# Side-chain changes in a minibinder designed against peptide deformylase

The surface covered by the binder consisted of a proline-rich segment and a neighbouring patch of valine and tyrosine side chains, bordered by lysines, an aspartate and a histidine. It belonged to a peptide deformylase from Chloroflexota, and the sequence used may represent a single domain of that protein.

Target sequence: MTILEIRIVPDPILKIKAHKIKKIDDSIKTLALDMFETLQDAHGVGLAANQVGVLKRIAVIQTSLEDEPIYIINPEITEMSGEREVEEGCLSVPGYIGNIFRSENVKVKAQNLDGKRIKIDATGLLAQALEHEIDHLNGILYLDHLKSHESLRKITDETETDTEDEEVSAKETTS

Starting design, a minibinder of 63 residues: SEKFYEQSLEAMLIFADYIEENKNVELTYGSKTDKVKTEEELAKLMKEYYKKYPNEDITVKEV

The predicted pose of the binder on its target:
């Protein structure tokens, strides 16, 4: 198991669309496990392969530490409805949070690590995480959704260090 | 460095606004000036310049 380097702005790989995975083999399964280890070490909610320097359409999401991670391979959003304002941070944009608009409901089709087709009908944090991670696979950052730069603010130690919680609220909602 | 990170982040935000407005954009990195058409190009140039010239200022402006 390996902690992978998380790529941060302005790394150009963050703006490149990841390629479809044709075969889910042992190398993909190893990448998935390394990505989850990396996500946990960084205390994030989700991680896309682009963020670890790999242009393959795989992401991992864990919205609660009590839940098993969800792996999505070759995900596609098939339906989006509603709109809500959310706070987002990103492991690739450290030290910042921003307010953007996301869908209230998303429906996603993907494959899991066994290559089986899965369908996810999501709201709340999971819908937000799905949209965020699939954006990464398309070379899109949450920064691209800001309506105004004033909606982005720098996290200060005194503003965001609730000392009992290493997962700032923005990091718990996004990666 | 923290300066590079913050200036490059600001440059990307300003660039995104200009592109949405269909403006022509130049990156200025120290004394170097380049026309830039995409966020990927902007990111590449800033990273390449940073490797060679880590202590220069970064700005983005409409042309």
């Amino acid at each position: 198991m390996t902690i992978l380097e998380i790529r941060i702005v302005p790394d150009p790989i963050l703006k490149i669309k990841a390629h479809k995975i044709k075969k889910i083999d042992d190398s993909i399964k190893t990448l998935a496990l390394d990505m989850f280890e990396t996500l946990q070490d960084a205390h994030g909610v989700g991680l896309a392969a682009n963020q670890v320097g790999v242009l393959k359409r795989i992401a991992v999401i864990q919205t609660s530490l009590e839940d098993e991670p969800i792996y999505i391979i070759n995900p596609e959003i098939t339906e989006m409805s509603g709109e809500r304002e959310v706070e987002e941070g990103c492991l690739s944009v450290p030290g910042y949070i921003g307010n953007i608009f996301r869908s209230e409901n998303v429906k996603v089709k993907a494959q899991n690590l066994d290559g089986k087709r899965i369908k996810i009908d999501a709201t709340g944090l999971l819908a937000q995480a799905l949209e965020h991670e699939i954006d990464h696979l398309n070379g899109i950052l949450y920064l691209d959704h800001l309506k105004s730069h004033e909606s982005l603010r720098k996290i200060t130690d005194e503003t965001e260090t609730d000392t009992e919680d290493e997962e700032v609220s923005a990091k718990e909602t996004t990666s | 460095s923290e300066k590079f990170y913050e200036q490059s982040l600001e440059a990307m935000l300003i660039f995104a606004d200009y592109i949405e407005e269909n403006k022509n954009v130049e990156l200025t990195y120290g004394s170097k000036t380049d026309k830039v058409k995409t966020e990927e190009e902007l990111a590449k140039l800033m990273k390449e310049y940073y490797k060679k010239y880590p202590n220069e200022d970064i700005t983005v402006k409409e042309v």

The binder met this surface with two helices. Helix 1 ran across target V9, P10 and Y96, reaching target K154 at one end and H149 at the other, while helix 2 covered target P10, P12, K15 and I16. All structures and outcomes came from computational assessment of the interface, not from experiment. Each trial was built on and compared with the best design so far, called the baseline, and every change refers to a binder residue.

## 1. E2→L and Y5→R

With E2→L and Y5→R in helix 1, the design was predicted to bind far worse than the starting baseline. Binder E2 had formed a salt bridge with target K154, and binder Y5 had rested against target V9, P94 and Y96 while hydrogen-bonding to the P94 backbone. The variant could not be placed reliably. Leucine cannot form a salt bridge, and arginine was probably a poor substitute for a ring in largely nonpolar surroundings.

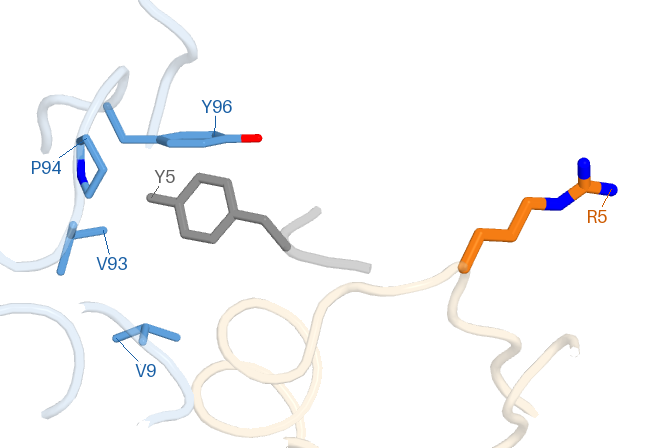
Y5→R overlaid on the baseline pose near target V9, V93, P94 and Y96, with the old side chain gray, the new one orange and target residues blue. In every panel, a dashed line is a polar contact in that particular model; the text counts only contacts that most of the models share.

## 2. E10→D and E39→I

The pair E10→D and E39→I gave much worse predicted binding. Binder E10, in helix 1, had made no lasting target contact. Binder E39, in helix 2, had formed a salt bridge with target K15 while lying near the like charge of target D144. Isoleucine removed the charge behind both attraction and repulsion, but without a dependable model of the complex, the cause remained unclear.

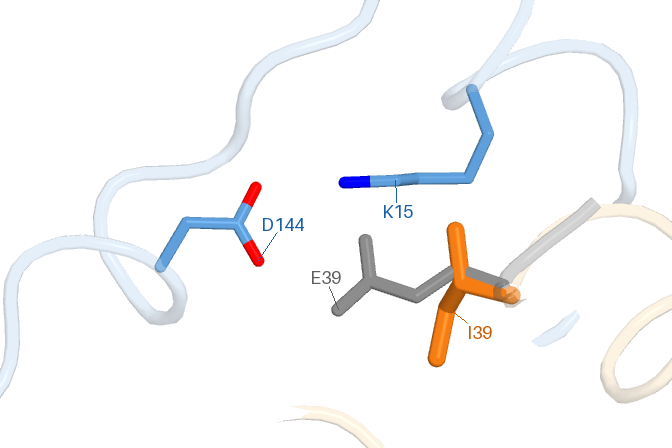
E39→I beside target K15 and D144.

## 3. L9→T and M46→S

Introducing L9→T and M46→S produced a design expected to bind far worse. Binder L9 had lain against target V9, V93 and Y96, and binder M46 against target P10. No convincing binding arrangement emerged. Both replacements were smaller and more polar, which plausibly deprived the two helices of nonpolar packing at once.

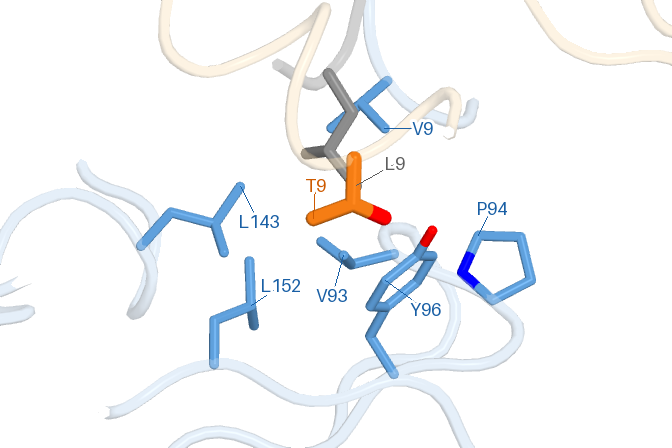
L9→T with target V9, V93, Y96 and their neighbours.

## 4. L13→K and D17→N

L13→K and D17→N, a turn apart in helix 1, together made predicted binding much worse. Binder L13 had touched target L143 and H149, and binder D17 had hydrogen-bonded to that histidine. The variant's position on the target was uncertain. A lysine may have been unwelcome beside target L143, or a neutral amide may have partnered the histidine less well than a carboxylate.

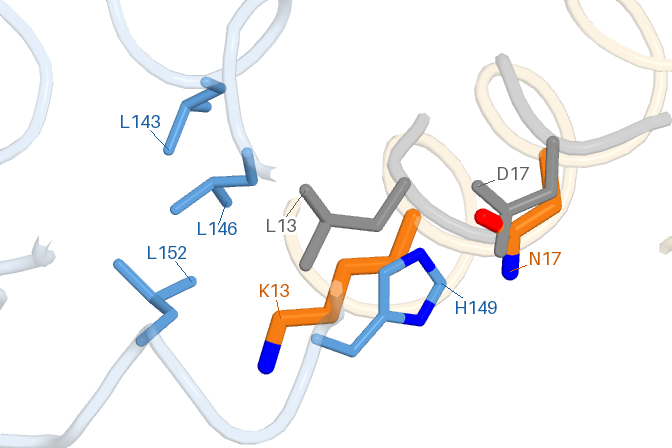
L13→K and D17→N overlaid on the baseline pose near target L143, L146, H149 and L152.

## 5. E2→D and D17→S

The variant carrying E2→D and D17→S was predicted to bind worse. The salt bridge to target K154 and the hydrogen bond to target H149 made from these positions both disappeared, presumably because the shorter side chains could not reach. Neither new residue held a stable contact, and binder L9 also lost touch with target V9.

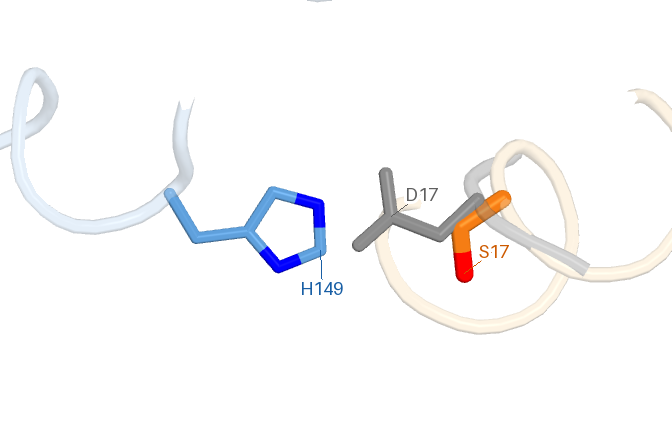
D17→S beside target H149.

## 6. Y5→W, E6→G and L9→T

Combining Y5→W, E6→G and L9→T led to far worse modelled binding. Binder Y5 and L9 had shared the patch around target V9 and Y96, and binder E6 had paired with target K154. The new contacts could not be established. A bulkier ring, a helix-weakening glycine and a smaller, polar threonine could each have disturbed this end of helix 1.

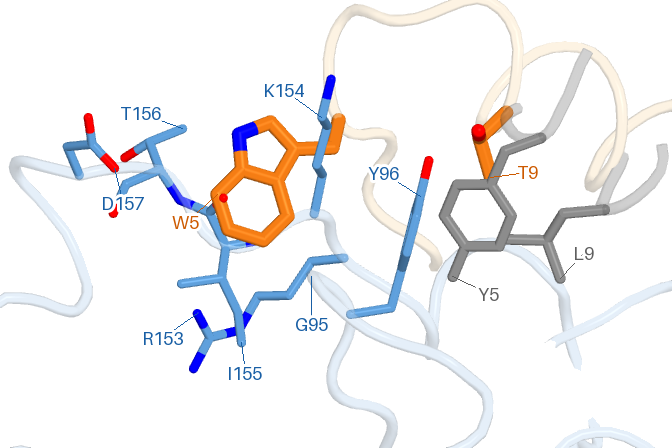
Y5→W and L9→T overlaid on the baseline pose, with target G95, Y96 and R153 through D157.

## 7. E40→R and K47→M

With E40→R and K47→M in helix 2, the design was predicted to bind better and replaced the starting design as the baseline. Binder R40 touched target I16, as the glutamate had. Binder M47 extended the lysine's contact with target P10 to D11 and P12, suggesting that a flexible, uncharged chain suited the proline rings. Binder E6 also gained packing and a hydrogen bond with target Y96. Neither change was tested alone.

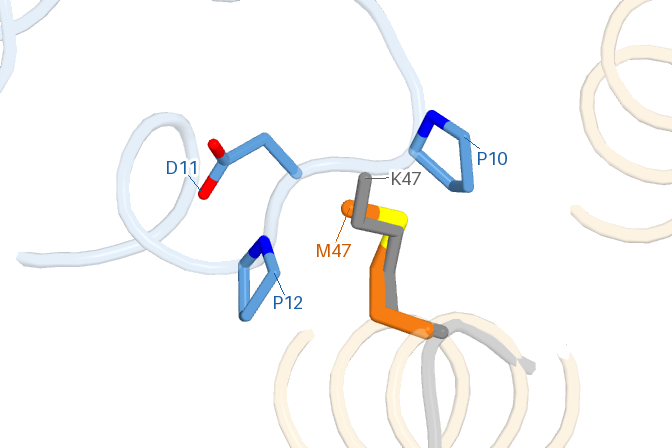
K47→M against target P10, D11 and P12.

## 8. F4→W, L13→E and E39→V

Predicted binding became far worse after F4→W, L13→E and E39→V. In the baseline, binder F4 had touched target P10, binder L13 had met target L143 and H149, and binder E39 had paired with target K15. No trustworthy complex was obtained. Crowding by tryptophan, a charge beside a target leucine and valine's poor fit to helices were all possible causes.

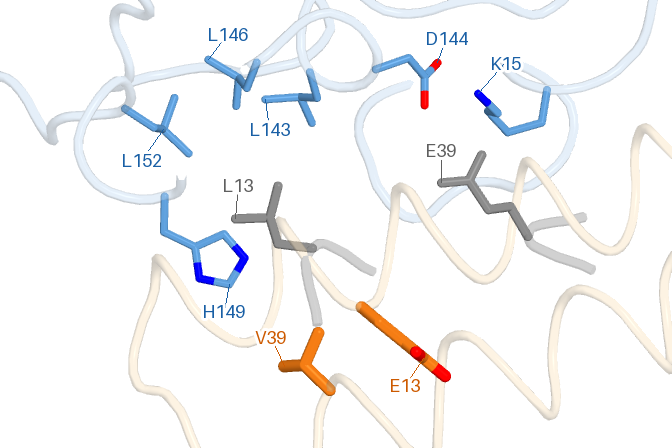
L13→E and E39→V with target residues including K15, L143, D144 and H149.

## 9. M12→L, D17→E and E39→Y

M12→L, D17→E and E39→Y yielded a design computed to bind worse. Binder L12 kept the methionine's contact with target P10 but not with K15, while binder E17 preserved the hydrogen bond to target H149. Binder Y39 still leaned on target K15 but offered no salt bridge. Weaker engagement of that lysine may have accounted for the decline.

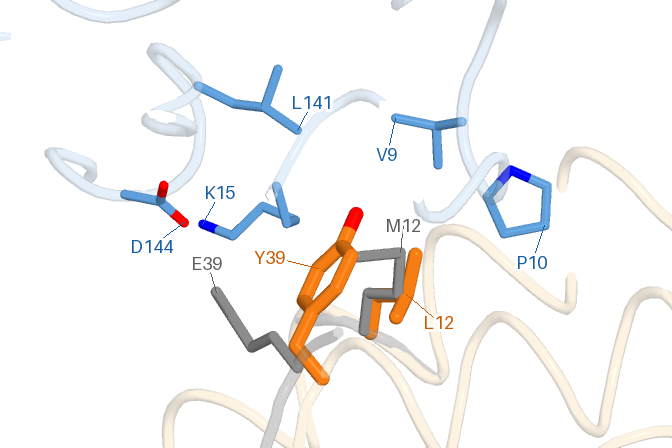
E39→Y and M12→L near target V9, P10, K15, L141 and D144.

## 10. L9→Y, D17→H and M47→W

The changes L9→Y, D17→H and M47→W were predicted to make binding much worse. Binder L9 had contacted target V93 and Y96, binder D17 had hydrogen-bonded to target H149, and binder M47 had spanned target P10 to P12. The variant found no well-defined placement. Each change introduced a rigid ring, perhaps more than these sites could accommodate.

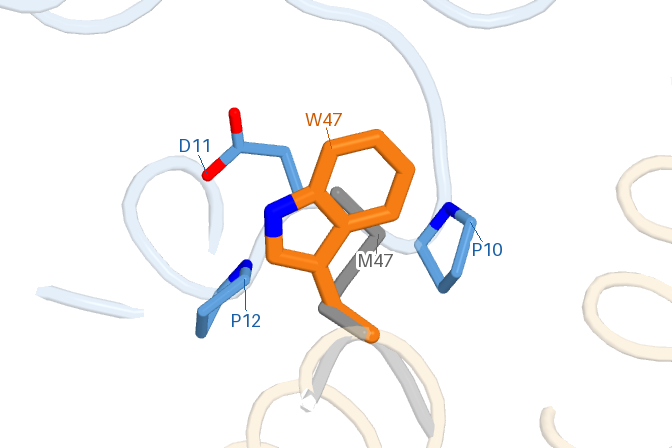
M47→W overlaid on the baseline pose beside target P10, D11 and P12.

## 11. L9→I and E39→M

L9→I and E39→M gave better predicted binding, and both were carried forward. Binder I9 stayed against target Y96 and exchanged target V93 for V9. Binder M39 still lay along target K15, giving up the salt bridge but also the negative charge near target D144. Relief of repulsion could not be the whole explanation, since isoleucine, valine and tyrosine had also removed that charge in poorer variants. Elsewhere, binder M12 reached target V9, and binder E6 let go of target Y96.

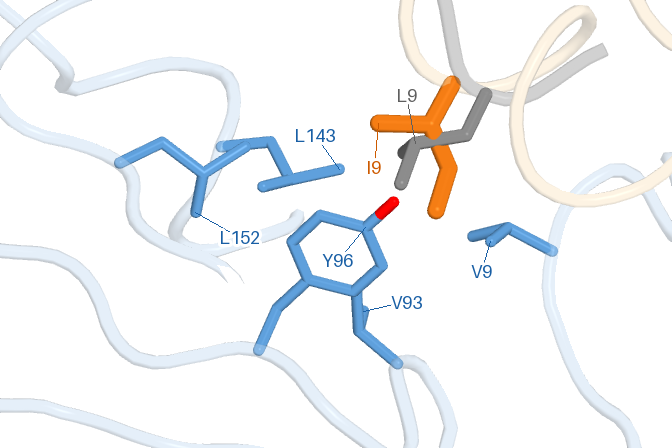
L9→I among target V9, V93, Y96, L143 and L152.

## 12. A16→K, Y18→L and R40→L

A design with A16→K, Y18→L and R40→L was predicted to bind better and became the baseline. Where alanine had made no lasting contact, binder K16 reached target D144 and hydrogen-bonded to the backbone of target L146. Binder L40 kept the arginine's contacts with target K15 and I16 and added P12, although binder A43 lost target P10. Binder position 18 engaged the target neither before nor after. Both a positive charge near the aspartate and wider nonpolar coverage may have contributed.

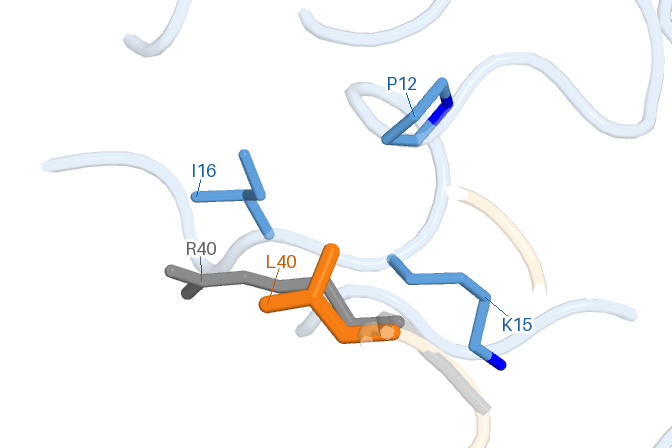
R40→L against target P12, K15 and I16.

## 13. Y5→G and A43→R

After Y5→G and A43→R, the design was expected to bind far worse. Glycine lost the tyrosine's packing with target V9, P94 and Y96, along with its hydrogen bond. Binder R43 touched target P10 and K15 as well as the alanine's partner, P12. However, binder L40 lost target I16 and binder M47 lost target P12, so the larger residue may have displaced helix 2.

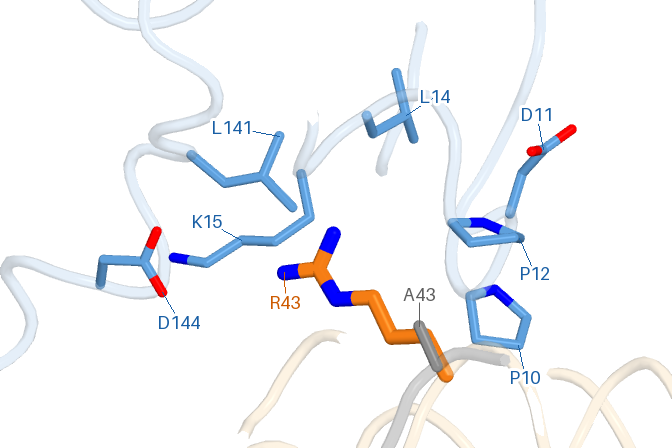
A43→R with target P10, P12, K15 and surrounding residues.

## 14. E6→M and K16→N

E6→M and K16→N left predicted binding about the same, and the baseline was retained. Binder M6 only grazed target Y96 and K154, with the salt bridge gone. Binder N16 hydrogen-bonded to target D144 in place of the lysine's bond to the target L146 backbone. Either the lost interactions mattered little or the changes offset each other.

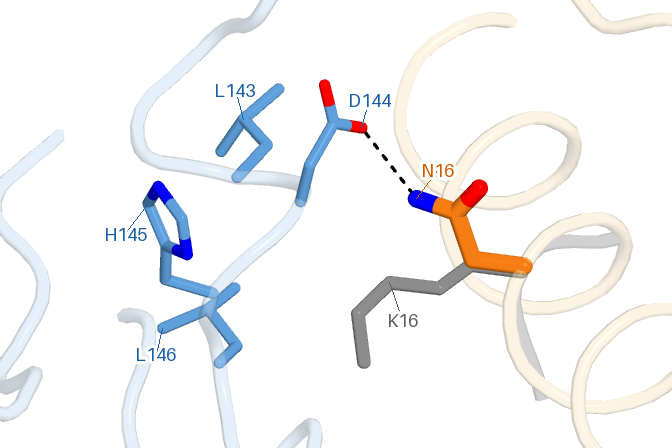
K16→N beside target L143, D144, H145 and L146.

## 15. E6→K, L13→P and E20→P

Together, E6→K, L13→P and E20→P made modelled binding far worse. Binder E6 had paired with target K154, the backbone of binder L13 had hydrogen-bonded to target H149, and binder E20 had only brushed target D144. The complex could not be modelled with confidence. Proline lacks the amide hydrogen that a helix relies on and probably distorted helix 1, while the new lysine may have repelled target K154.

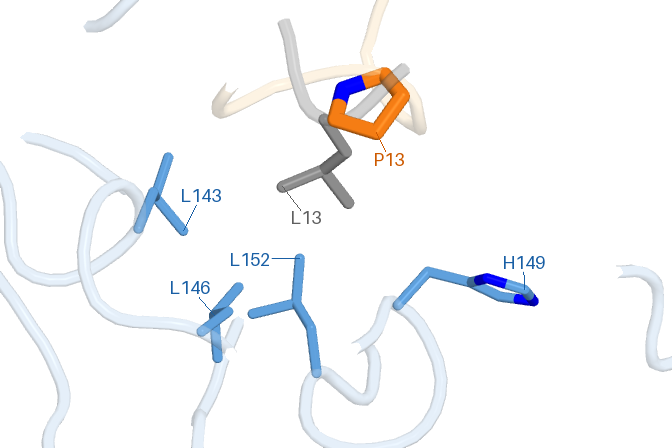
L13→P near target L143, L146, H149 and L152.

## 16. S8→M and K16→S

The design bearing S8→M and K16→S was predicted to bind much worse. Binder M8 touched target P10 as the serine had, but binder F4 lost that proline and binder M47 lost target P12, which suggested crowding. Binder S16 scarcely reached target D144 and lacked the lysine's hydrogen bond to target L146.

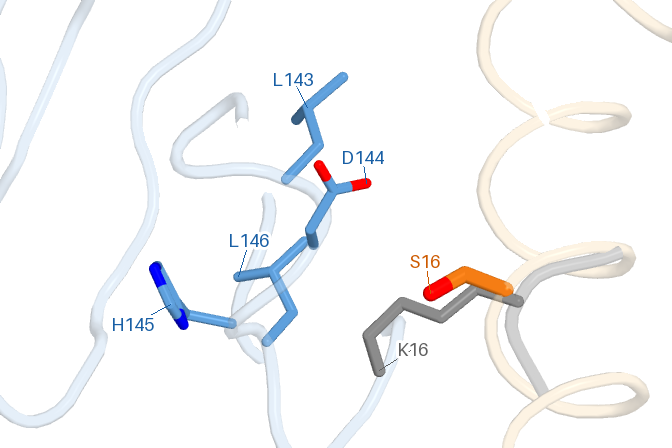
K16→S with target L143, D144, H145 and L146.

## 17. K16→Y and M39→Y

K16→Y and M39→Y resulted in far worse computed binding. Binder Y16 remained against target D144 and traded the hydrogen bond to target L146 for bonds to target K15 and D144. Binder Y39 touched target K15, as methionine had, while binder I9 lost target V9. These modest differences did not readily explain so large a decline.

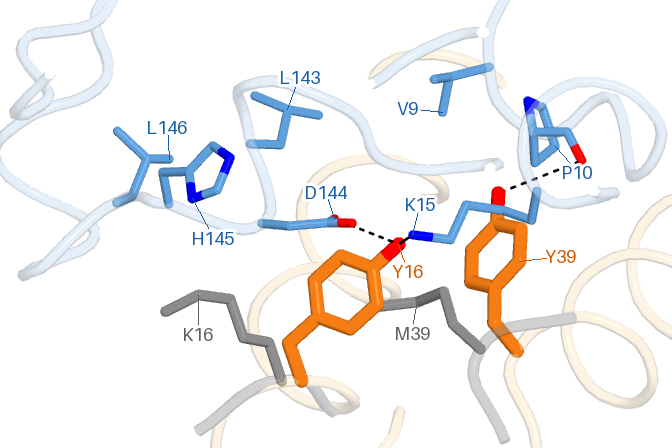
K16→Y and M39→Y with target residues including V9, K15, D144 and L146.

## 18. I9→P and M46→T

With I9→P and M46→T, the binder was predicted to bind far worse. Binder I9 had sat against target V9 and Y96, and binder M46 against target P10. No reliable bound structure was found. Proline likely disrupted helix 1, and threonine may have been too short and polar to replace methionine.

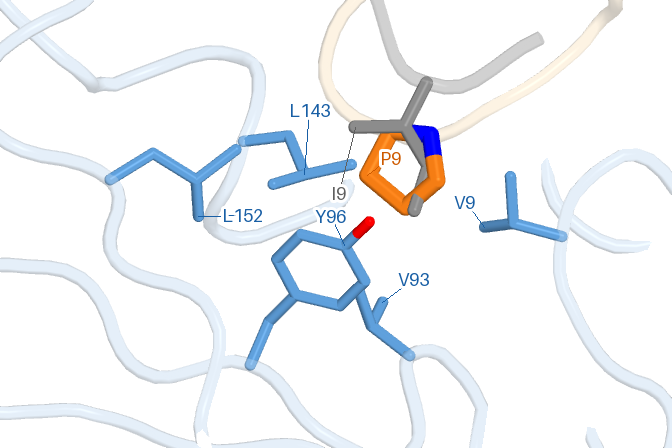
I9→P among target V9, V93, Y96, L143 and L152.

## The final design and what the target favored

The best design came from trial 12 and was predicted to bind far better than the start, with a confidently modelled interface. It carried L9→I, A16→K, Y18→L, E39→M, E40→L (by way of arginine) and K47→M.

Final sequence: SEKFYEQSIEAMLIFKDLIEENKNVELTYGSKTDKVKTMLELAKLMMEYYKKYPNEDITVKEV

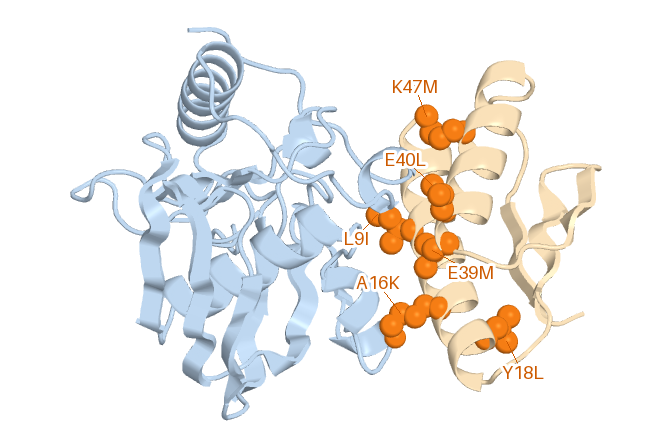
The final complex, with the target pale blue, the binder pale orange and side chains that differ from the start as orange spheres.

Because changes always came in groups, preferences at single positions remained inferences. The predictions favored nonpolar coverage of the target's proline-rich segment: binder F4, M12, M46 and M47 around target P10, and binder M39 and L40 over the stretch from target P12 to I16, with small residues at binder positions 8 and 43. Against target V9 and Y96, they favored tyrosine at binder position 5 and an aliphatic chain, isoleucine or leucine, at position 9.

At the polar border, the predictions favored leucine at binder position 13 and aspartate at 17 beside target H149, with lysine or possibly asparagine at binder position 16 near target D144. Salt bridges to target K15 and K154 appeared more dispensable. The predictions disfavored combinations that put proline or glycine in helix 1, placed charged or small polar residues at its nonpolar contacts, or added bulky aromatic rings to the interface.